Editing a minibinder against the ribonuclease P protein component

The binder covers a surface of the ribonuclease P protein component from Sphingomonadales that spans several strands and the helices and loops around them. The strands display hydrophobic side chains, while the surroundings are rich in positively charged arginine and lysine. All structures and binding effects described here are computed, and none has been measured.

The target sequence is: MIRKRADFLAANRGKRFVTPNFVLLAHRRHSDHPIPADTIRRGITVTKKIGNAVARNRMKRRFRALLAHTLPSHGIVGVDHVMIGRKTNKEAGFATMQADLEKGLRYLAKKLG

The starting binder, 76 residues long, is: GEELEILEVLKMRAEEQIFERPNGEPKPALTYYVTARWNGEEYDAAVTAFQGEPDLDAYSDGDDDVEDLAIDYIEQ

Computed backbone of the complex, before any changes:
Amino acid sequence: MIRKRADFLAANRGKRFVTPNFVLLAHRRHSDHPIPADTIRRGITVTKKIGNAVARNRMKRRFRALLAHTLPSHGIVGVDHVMIGRKTNKEAGFATMQADLEKGLRYLAKKLG
Amino acid sequence: GEELEILEVLKMRAEEQIFERPNGEPKPALTYYVTARWNGEEYDAAVTAFQGEPDLDAYSDGDDDVEDLAIDYIEQ
């Protein structure tokens, strides 16, 4: 998780993508950042507005799985990725969310390039 | 909840933003950047209101409680 205030502020100046199930933010780390330049980092945020602890933990587990399956081939080197859960009454299946995440990563990679 | 928890908002600004959707269409939003004190610590949060949607989305350098309280502040 991205926990440093400077990294949070940098991520908010990054590029943005939204789906019915999540918001995706991406920001390229500055060249003198202490994290190695080729590192792919990720953060996940799920607020209490999403639901109770069971629902939130389920969403976090699904997001972790999505990122684990997707970032090795679509993650952006030198970039912090933040995935923000969204409240929805129609939860999409894993395959749909993975396709959206891939689209988001391709879009953000183009915009960060 | 049993008790109201309230952020002490120190400053706030709003910024119009455009997000990209999977179909390539733009999604307009208004994002509130909030600096606040809670439990003796300062935090920054971003609370985004997408056009035409009732629920807010938030991210912060704190924990989930900061994000929830920031949403509550914006919704008042």

In the starting model, binder Glu20 pairs its backbone with that of target Val18, and binder Phe19, Phe50 and Tyr59 rest on hydrophobic parts of the target. Acidic binder residues form salt bridges with target Arg5, Lys48, Lys49, Lys60 and Arg86. Each step edits the running best binder, and its edits are carried forward only if the modelled interface improves.

Step 1 combines Phe19Trp, Tyr33Phe and Asp44Gln, and the modelled interface deteriorates. In the binder's first strand, Phe19 lay against target Arg16, Phe17, Val18 and Val23. Binder Tyr33 hydrogen-bonded to the backbone of target Asn12, and binder Asp44 paired with target Arg5. The variant has no reliable placement, so its contacts are unknown. Tryptophan may be too bulky here, but its effect is not isolated.

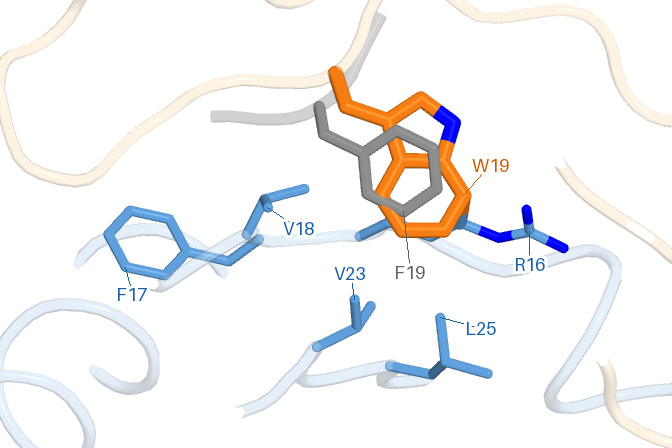
Phe19Trp beside target Arg16, Phe17, Val18 and Val23, with the old side chain gray, the new one orange and target residues blue. These views use one predicted model apiece and draw its polar contacts as dashes; the description keeps to bonds found in a majority of the models.

Step 2 makes Phe50Trp, Tyr59Glu and Glu75Gln. The modelled interface deteriorates sharply, leaving no dependable arrangement. Binder Phe50 had covered target Val18, Val23 and Arg86, binder Tyr59 had covered target Phe8, Val82 and Ile84, and binder Glu75 only grazed target Lys49. Putting a charged glutamate on a hydrophobic patch is a plausible cause, though the other edits may contribute.

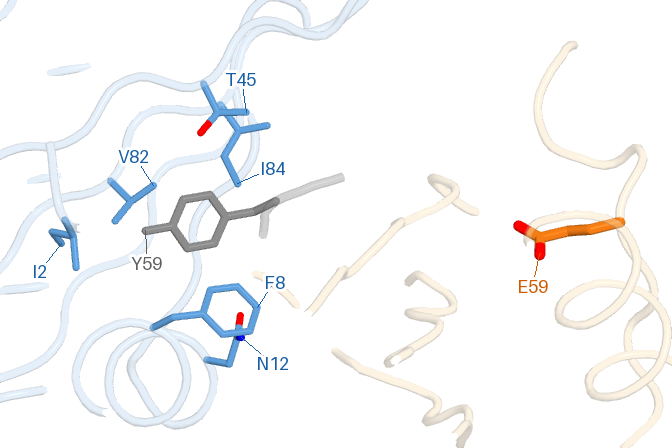
Tyr59Glu overlaid on the earlier pose, near target Phe8, Val82 and Ile84.

With Pro22Thr alone in step 3, the modelled interface deteriorates. This binder loop proline touched target Phe17, Thr19 and Asp100, whereas the threonine variant cannot be placed with confidence. Proline restricts the backbone, so it may hold the loop in a shape that fits.

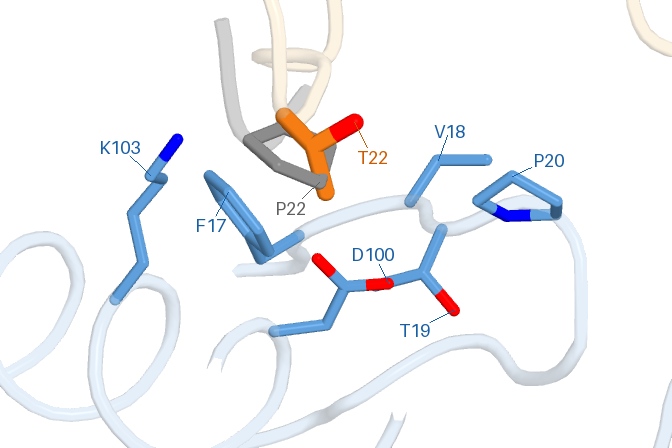
Pro22Thr with target Phe17, Thr19 and Asp100.

Step 4 tries Asp55Leu, and the modelled interface deteriorates greatly. The aspartate, in a binder loop, lay against target Lys87, and with leucine the binder's position becomes uncertain. Although there was no salt bridge, a negative charge probably suits this basic neighborhood better than a hydrocarbon.

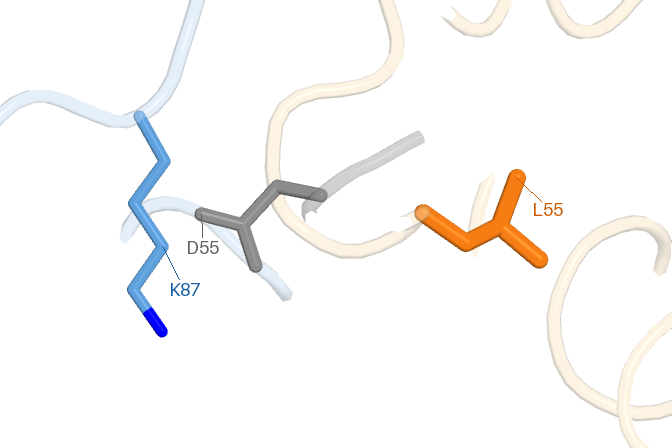
Asp55Leu overlaid on the earlier pose, next to target Lys87.

Ile18Glu, Lys27Ile and Asp44Asn come together in step 5, where the modelled interface deteriorates. Binder Ile18 had brushed target Arg16, binder Lys27 had leaned on target Val18, and binder Asp44 had met target Arg5, Phe8 and Leu9. No trustworthy new contacts emerge to show which edit is responsible.

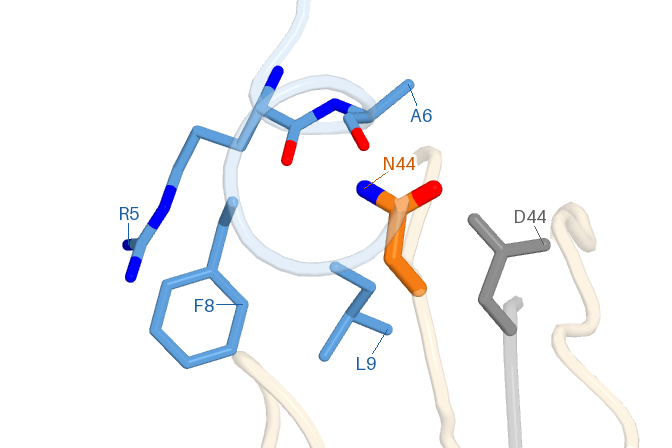
Asp44Asn with target Arg5, Phe8 and Leu9.

Step 6 introduces Phe19Leu, Lys27Met and Tyr33His. The modelled interface deteriorates severely, and no clear binding mode remains. Leucine offers less surface than phenylalanine to the target strand around Val18, which binder Lys27 also touched, and histidine may fall short of target Asn12. Any of these could matter.

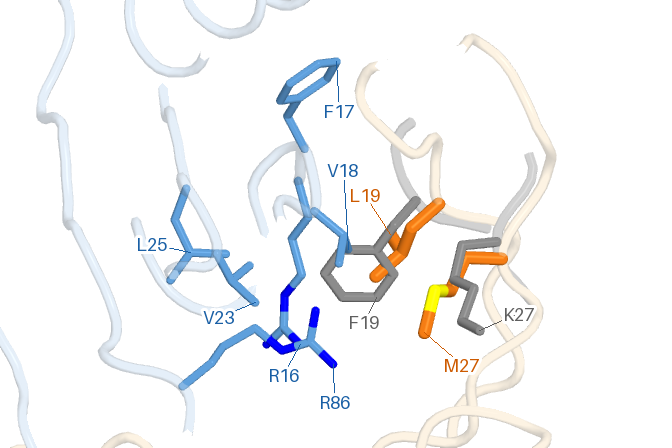
Phe19Leu and Lys27Met with target Arg16, Phe17, Val18, Val23 and Arg86.

In step 7, Arg21Lys leaves the modelled interface essentially unchanged, so arginine stays. Either residue in this first-strand position only skims target Phe17 and Val18, and both are long and positive, which may explain the tolerance. Elsewhere, binder Arg13 comes near the like-charged target Arg13 without evident net cost.

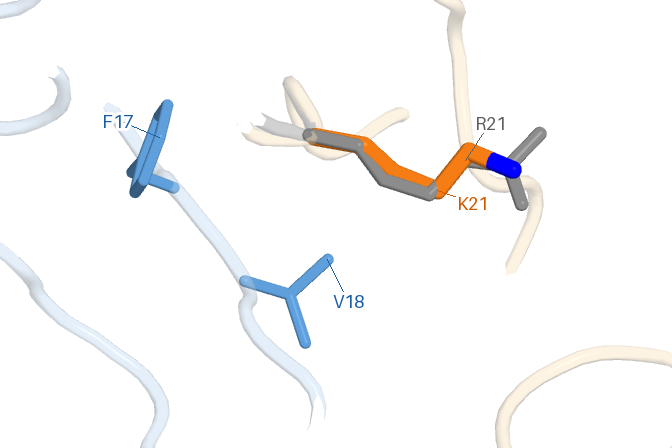
Arg21Lys beside target Phe17 and Val18.

Step 8 joins Arg21Lys to Asp55Gln and Tyr59Leu, and the modelled interface deteriorates sharply, with no settled placement. Since the lysine was tolerated alone, suspicion falls on the other edits. One removes the negative charge near target Lys87, and the other takes the aromatic ring away from target Phe8, Val82 and Ile84.

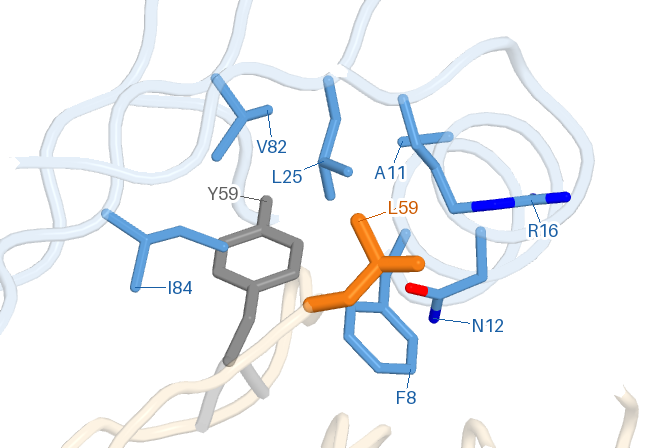
Tyr59Leu overlaid on the earlier pose, among target Phe8, Leu25, Val82 and Ile84.

Step 9 tries Asp57Tyr, and the modelled interface improves greatly. In the binder's fourth strand, the aspartate formed a salt bridge with target Arg86. Tyrosine gives that up and spreads over target Ile84, Gly85 and Arg86. A broad ring can cover the backbone that glycine leaves exposed, and this packing seems worth more than the charge pair.

Other contacts shift too. Binder Ile71 gains target Thr47, while binder Tyr33, Phe50 and Asp61 lose their packing against target Asn12, Arg86 and Phe8, respectively. The design with Tyr57 replaces the start as the running best.

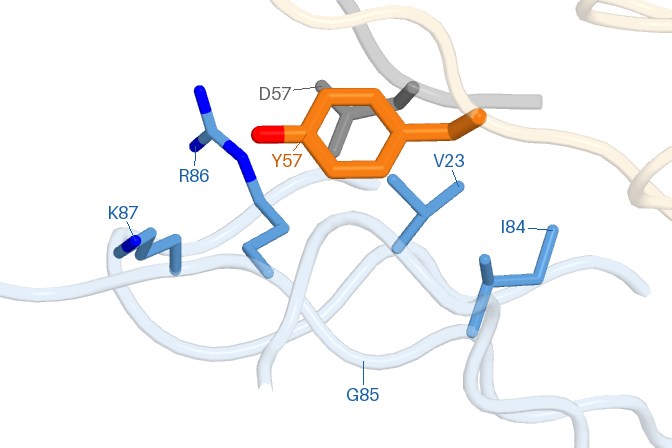
Asp57Tyr with target Ile84, Gly85, Arg86 and Lys87.

After Arg21Asn in step 10, the modelled interface deteriorates severely. Binder Arg21 made only glancing contact with target Phe17 and Val18, yet the variant has no reliable placement. The contacts do not explain this. Given that lysine was tolerated, length, positive charge or asparagine's weaker preference for strands may be involved.

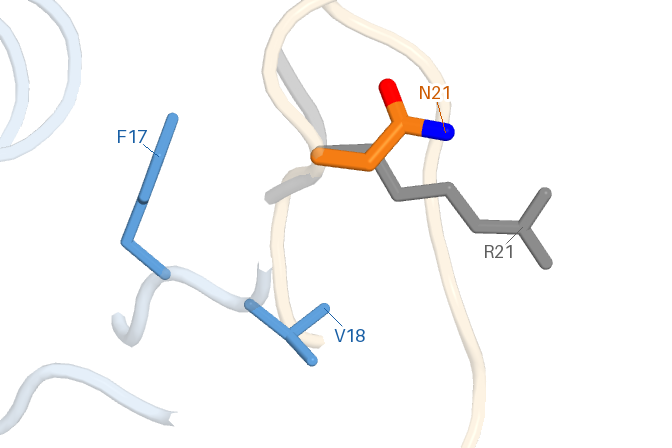
Arg21Asn beside target Phe17 and Val18.

Step 11 makes Glu20Asp, Glu67Gln and Glu75Lys, and the modelled interface deteriorates greatly. In the running best, binder Glu20 pairs its backbone with target Arg16 and Val18. On the binder's helix, Glu67 hydrogen-bonds to target Thr45 and Glu75 forms a salt bridge with target Lys49. The variant's contacts are uncertain, but aspartate may weaken the strand pairing, and the new lysine could repel target Lys49.

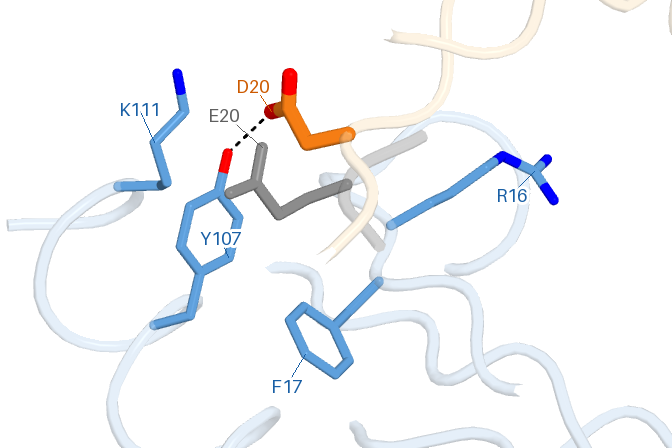
Glu20Asp with target Arg16, Phe17 and Tyr107.

Glu20Met is the sole edit in step 12, and the modelled interface deteriorates. Methionine keeps the backbone hydrogen bonds to target Arg16 and Val18 and the packing against target Phe17 and Tyr107. Binder Asp65 even gains a salt bridge with target Lys48, so the contacts leave the decline unexplained.

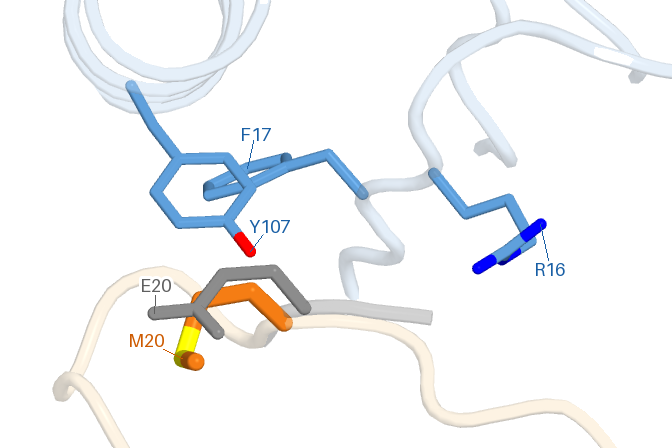
Glu20Met with target Arg16, Phe17 and Tyr107.

Step 13 combines Gln17Val, Ile18Glu and Glu20Met. The modelled interface improves, and all three first-strand edits enter the running best. Binder Val17 loses glutamine's hydrogen bond to target Arg16 but still rests against it. Binder Glu18 makes a backbone hydrogen bond to that arginine, where isoleucine had no steady contact, and binder Met20 preserves the contacts of the old glutamate.

Valine favors strands, and the new glutamate may make up for the charge removed at position 20. Since methionine alone was unfavorable, the gain appears to need one or both of its companions.

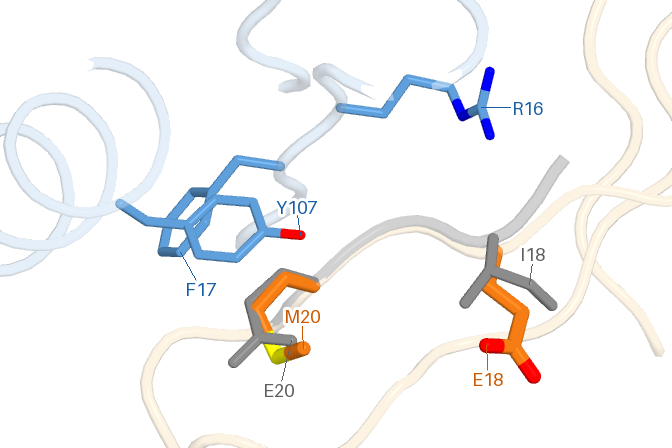
Glu20Met and Ile18Glu with target Arg16, Phe17 and Tyr107.

Step 14 applies Arg21Asn to this new running best, and the modelled interface deteriorates sharply. Light contact with target Phe17 and Val18 again gives way to an uncertain placement. The repeat suggests that this position matters indirectly, perhaps by supporting the binder's strand.

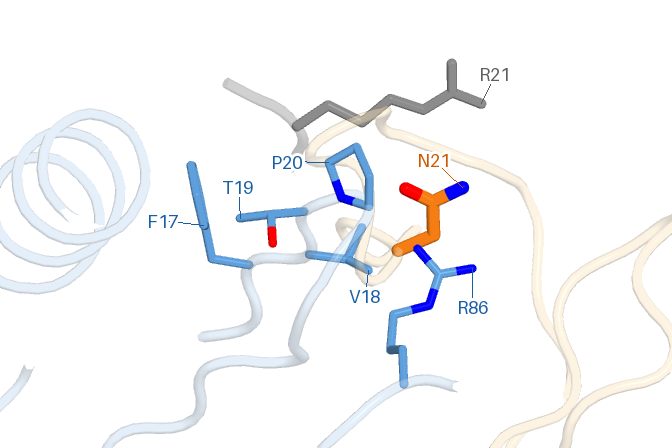
Arg21Asn overlaid on the earlier pose, near target Phe17, Val18 and Thr19.

With Asp44Asn in step 15, the modelled interface stays about the same, and the edit is not kept. This third-strand binder position trades its salt bridge with target Arg5 and contact with target Leu9 for packing against target Phe8. Binder Tyr57 also gains a hydrogen bond to target Arg86. The gains and losses appear to balance.

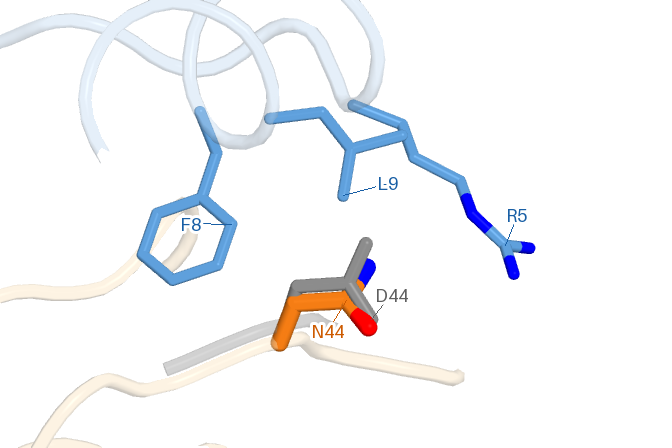
Asp44Asn beside target Arg5, Phe8 and Leu9.

Phe19His, Asp72Arg and Glu75Gly make up step 16, and the modelled interface deteriorates greatly. In the running best, binder Phe19 rests against target Arg16, Phe17, Val18 and Val23, while Asp72 and Glu75 on the binder's helix both form salt bridges with target Lys49. The variant cannot be positioned reliably. Histidine may be too polar for the hydrophobic patch, and the helix edits remove both acidic partners of target Lys49 while adding a positive charge that could repel it. The share of each edit is unknown.

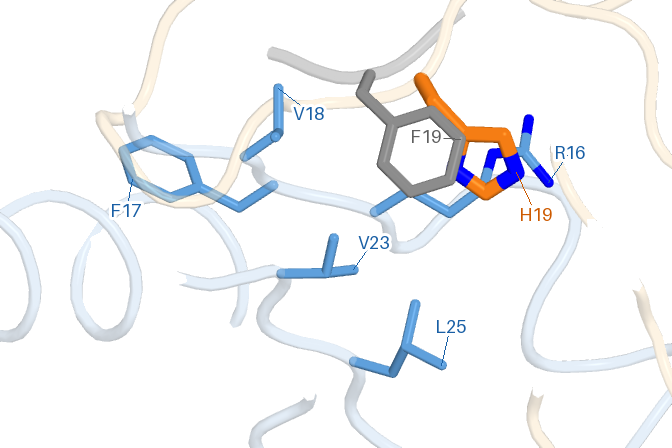
Phe19His overlaid on the earlier pose, near target Arg16, Phe17, Val18 and Val23.

Step 17 brings together Tyr33Phe, Asp44Asn and Thr48Phe. The modelled interface improves, and all three are kept. In the binder's second strand, Tyr33 had only faint contact with target Leu9, Arg13 and Arg16, whereas phenylalanine settles against target Asn12. Binder Asn44 again exchanges target Arg5 and Leu9 for Phe8. In the third strand, binder Phe48 reaches target Leu25, where threonine had no steady contact.

Because Asp44Asn alone was neutral, the gain probably involves one or both phenylalanines. Covering a hydrophobic leucine with a ring is a reasonable explanation, but no variant tests it separately.

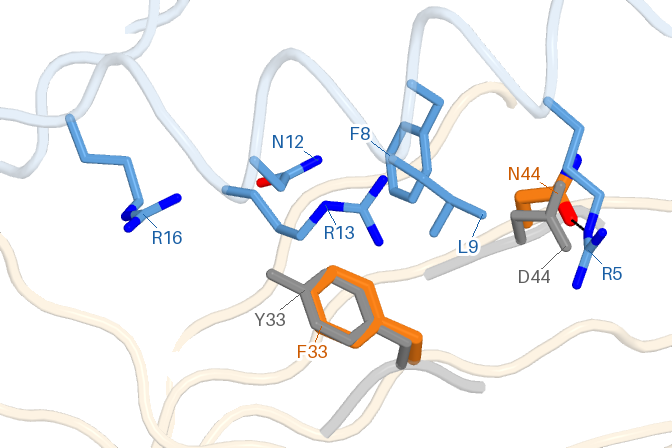
Asp44Asn and Tyr33Phe with target Arg5, Phe8, Leu9 and Asn12.

This design is the best overall, with a confidently modelled interface that is greatly improved over the start. It carries Gln17Val, Ile18Glu, Glu20Met, Tyr33Phe, Asp44Asn, Thr48Phe and Asp57Tyr.

Its sequence is: GEELEILEVLKMRAEEVEFMRPNGEPKPALTYFVTARWNGEEYNAAVFAFQGEPDLYAYSDGDDDVEDLAIDYIEQ

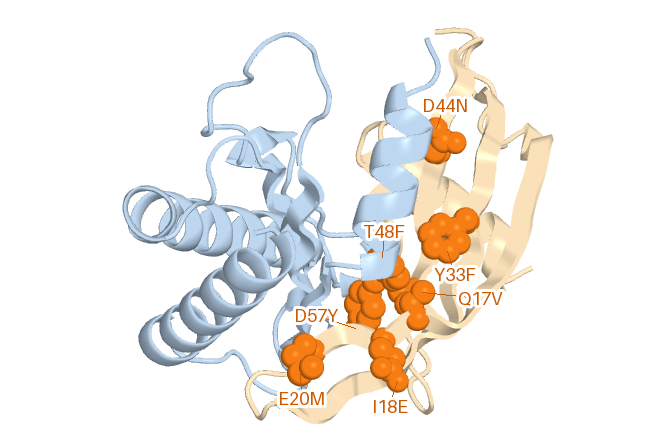
The whole final complex, with the target pale blue, the binder pale orange and side chains that differ from the start as orange spheres.

The predictions favor a binder that pairs a strand with the backbone of target Arg16 and Val18 and lays aromatic side chains across the neighboring surface. Binder Phe19 and Phe50 cover target Val18 and Val23, binder Tyr59 covers target Phe8, Leu25 and Val82, and binder Phe48 also meets Leu25. The clearest single gain comes from tyrosine at binder position 57, over target Ile84, Gly85 and Arg86. In the binder's first strand and the loop after it, the models prefer a long basic residue at 21 and proline at 22, while Met20 is favored only in company with Val17 and Glu18.

Around the rim, the predictions favor keeping binder Asp55 beside target Lys87, and the best model retains acidic partners for target Lys49, Lys60 and Arg86. Some salt bridges, such as those from binder positions 44 and 57, can give way to packing. The edits to avoid are asparagine at 21, threonine at 22 and leucine at 55. With less certainty, because they were tried only in combinations, the predictions also discourage replacing binder Phe19 or Tyr59 and placing positive charge opposite target Lys49.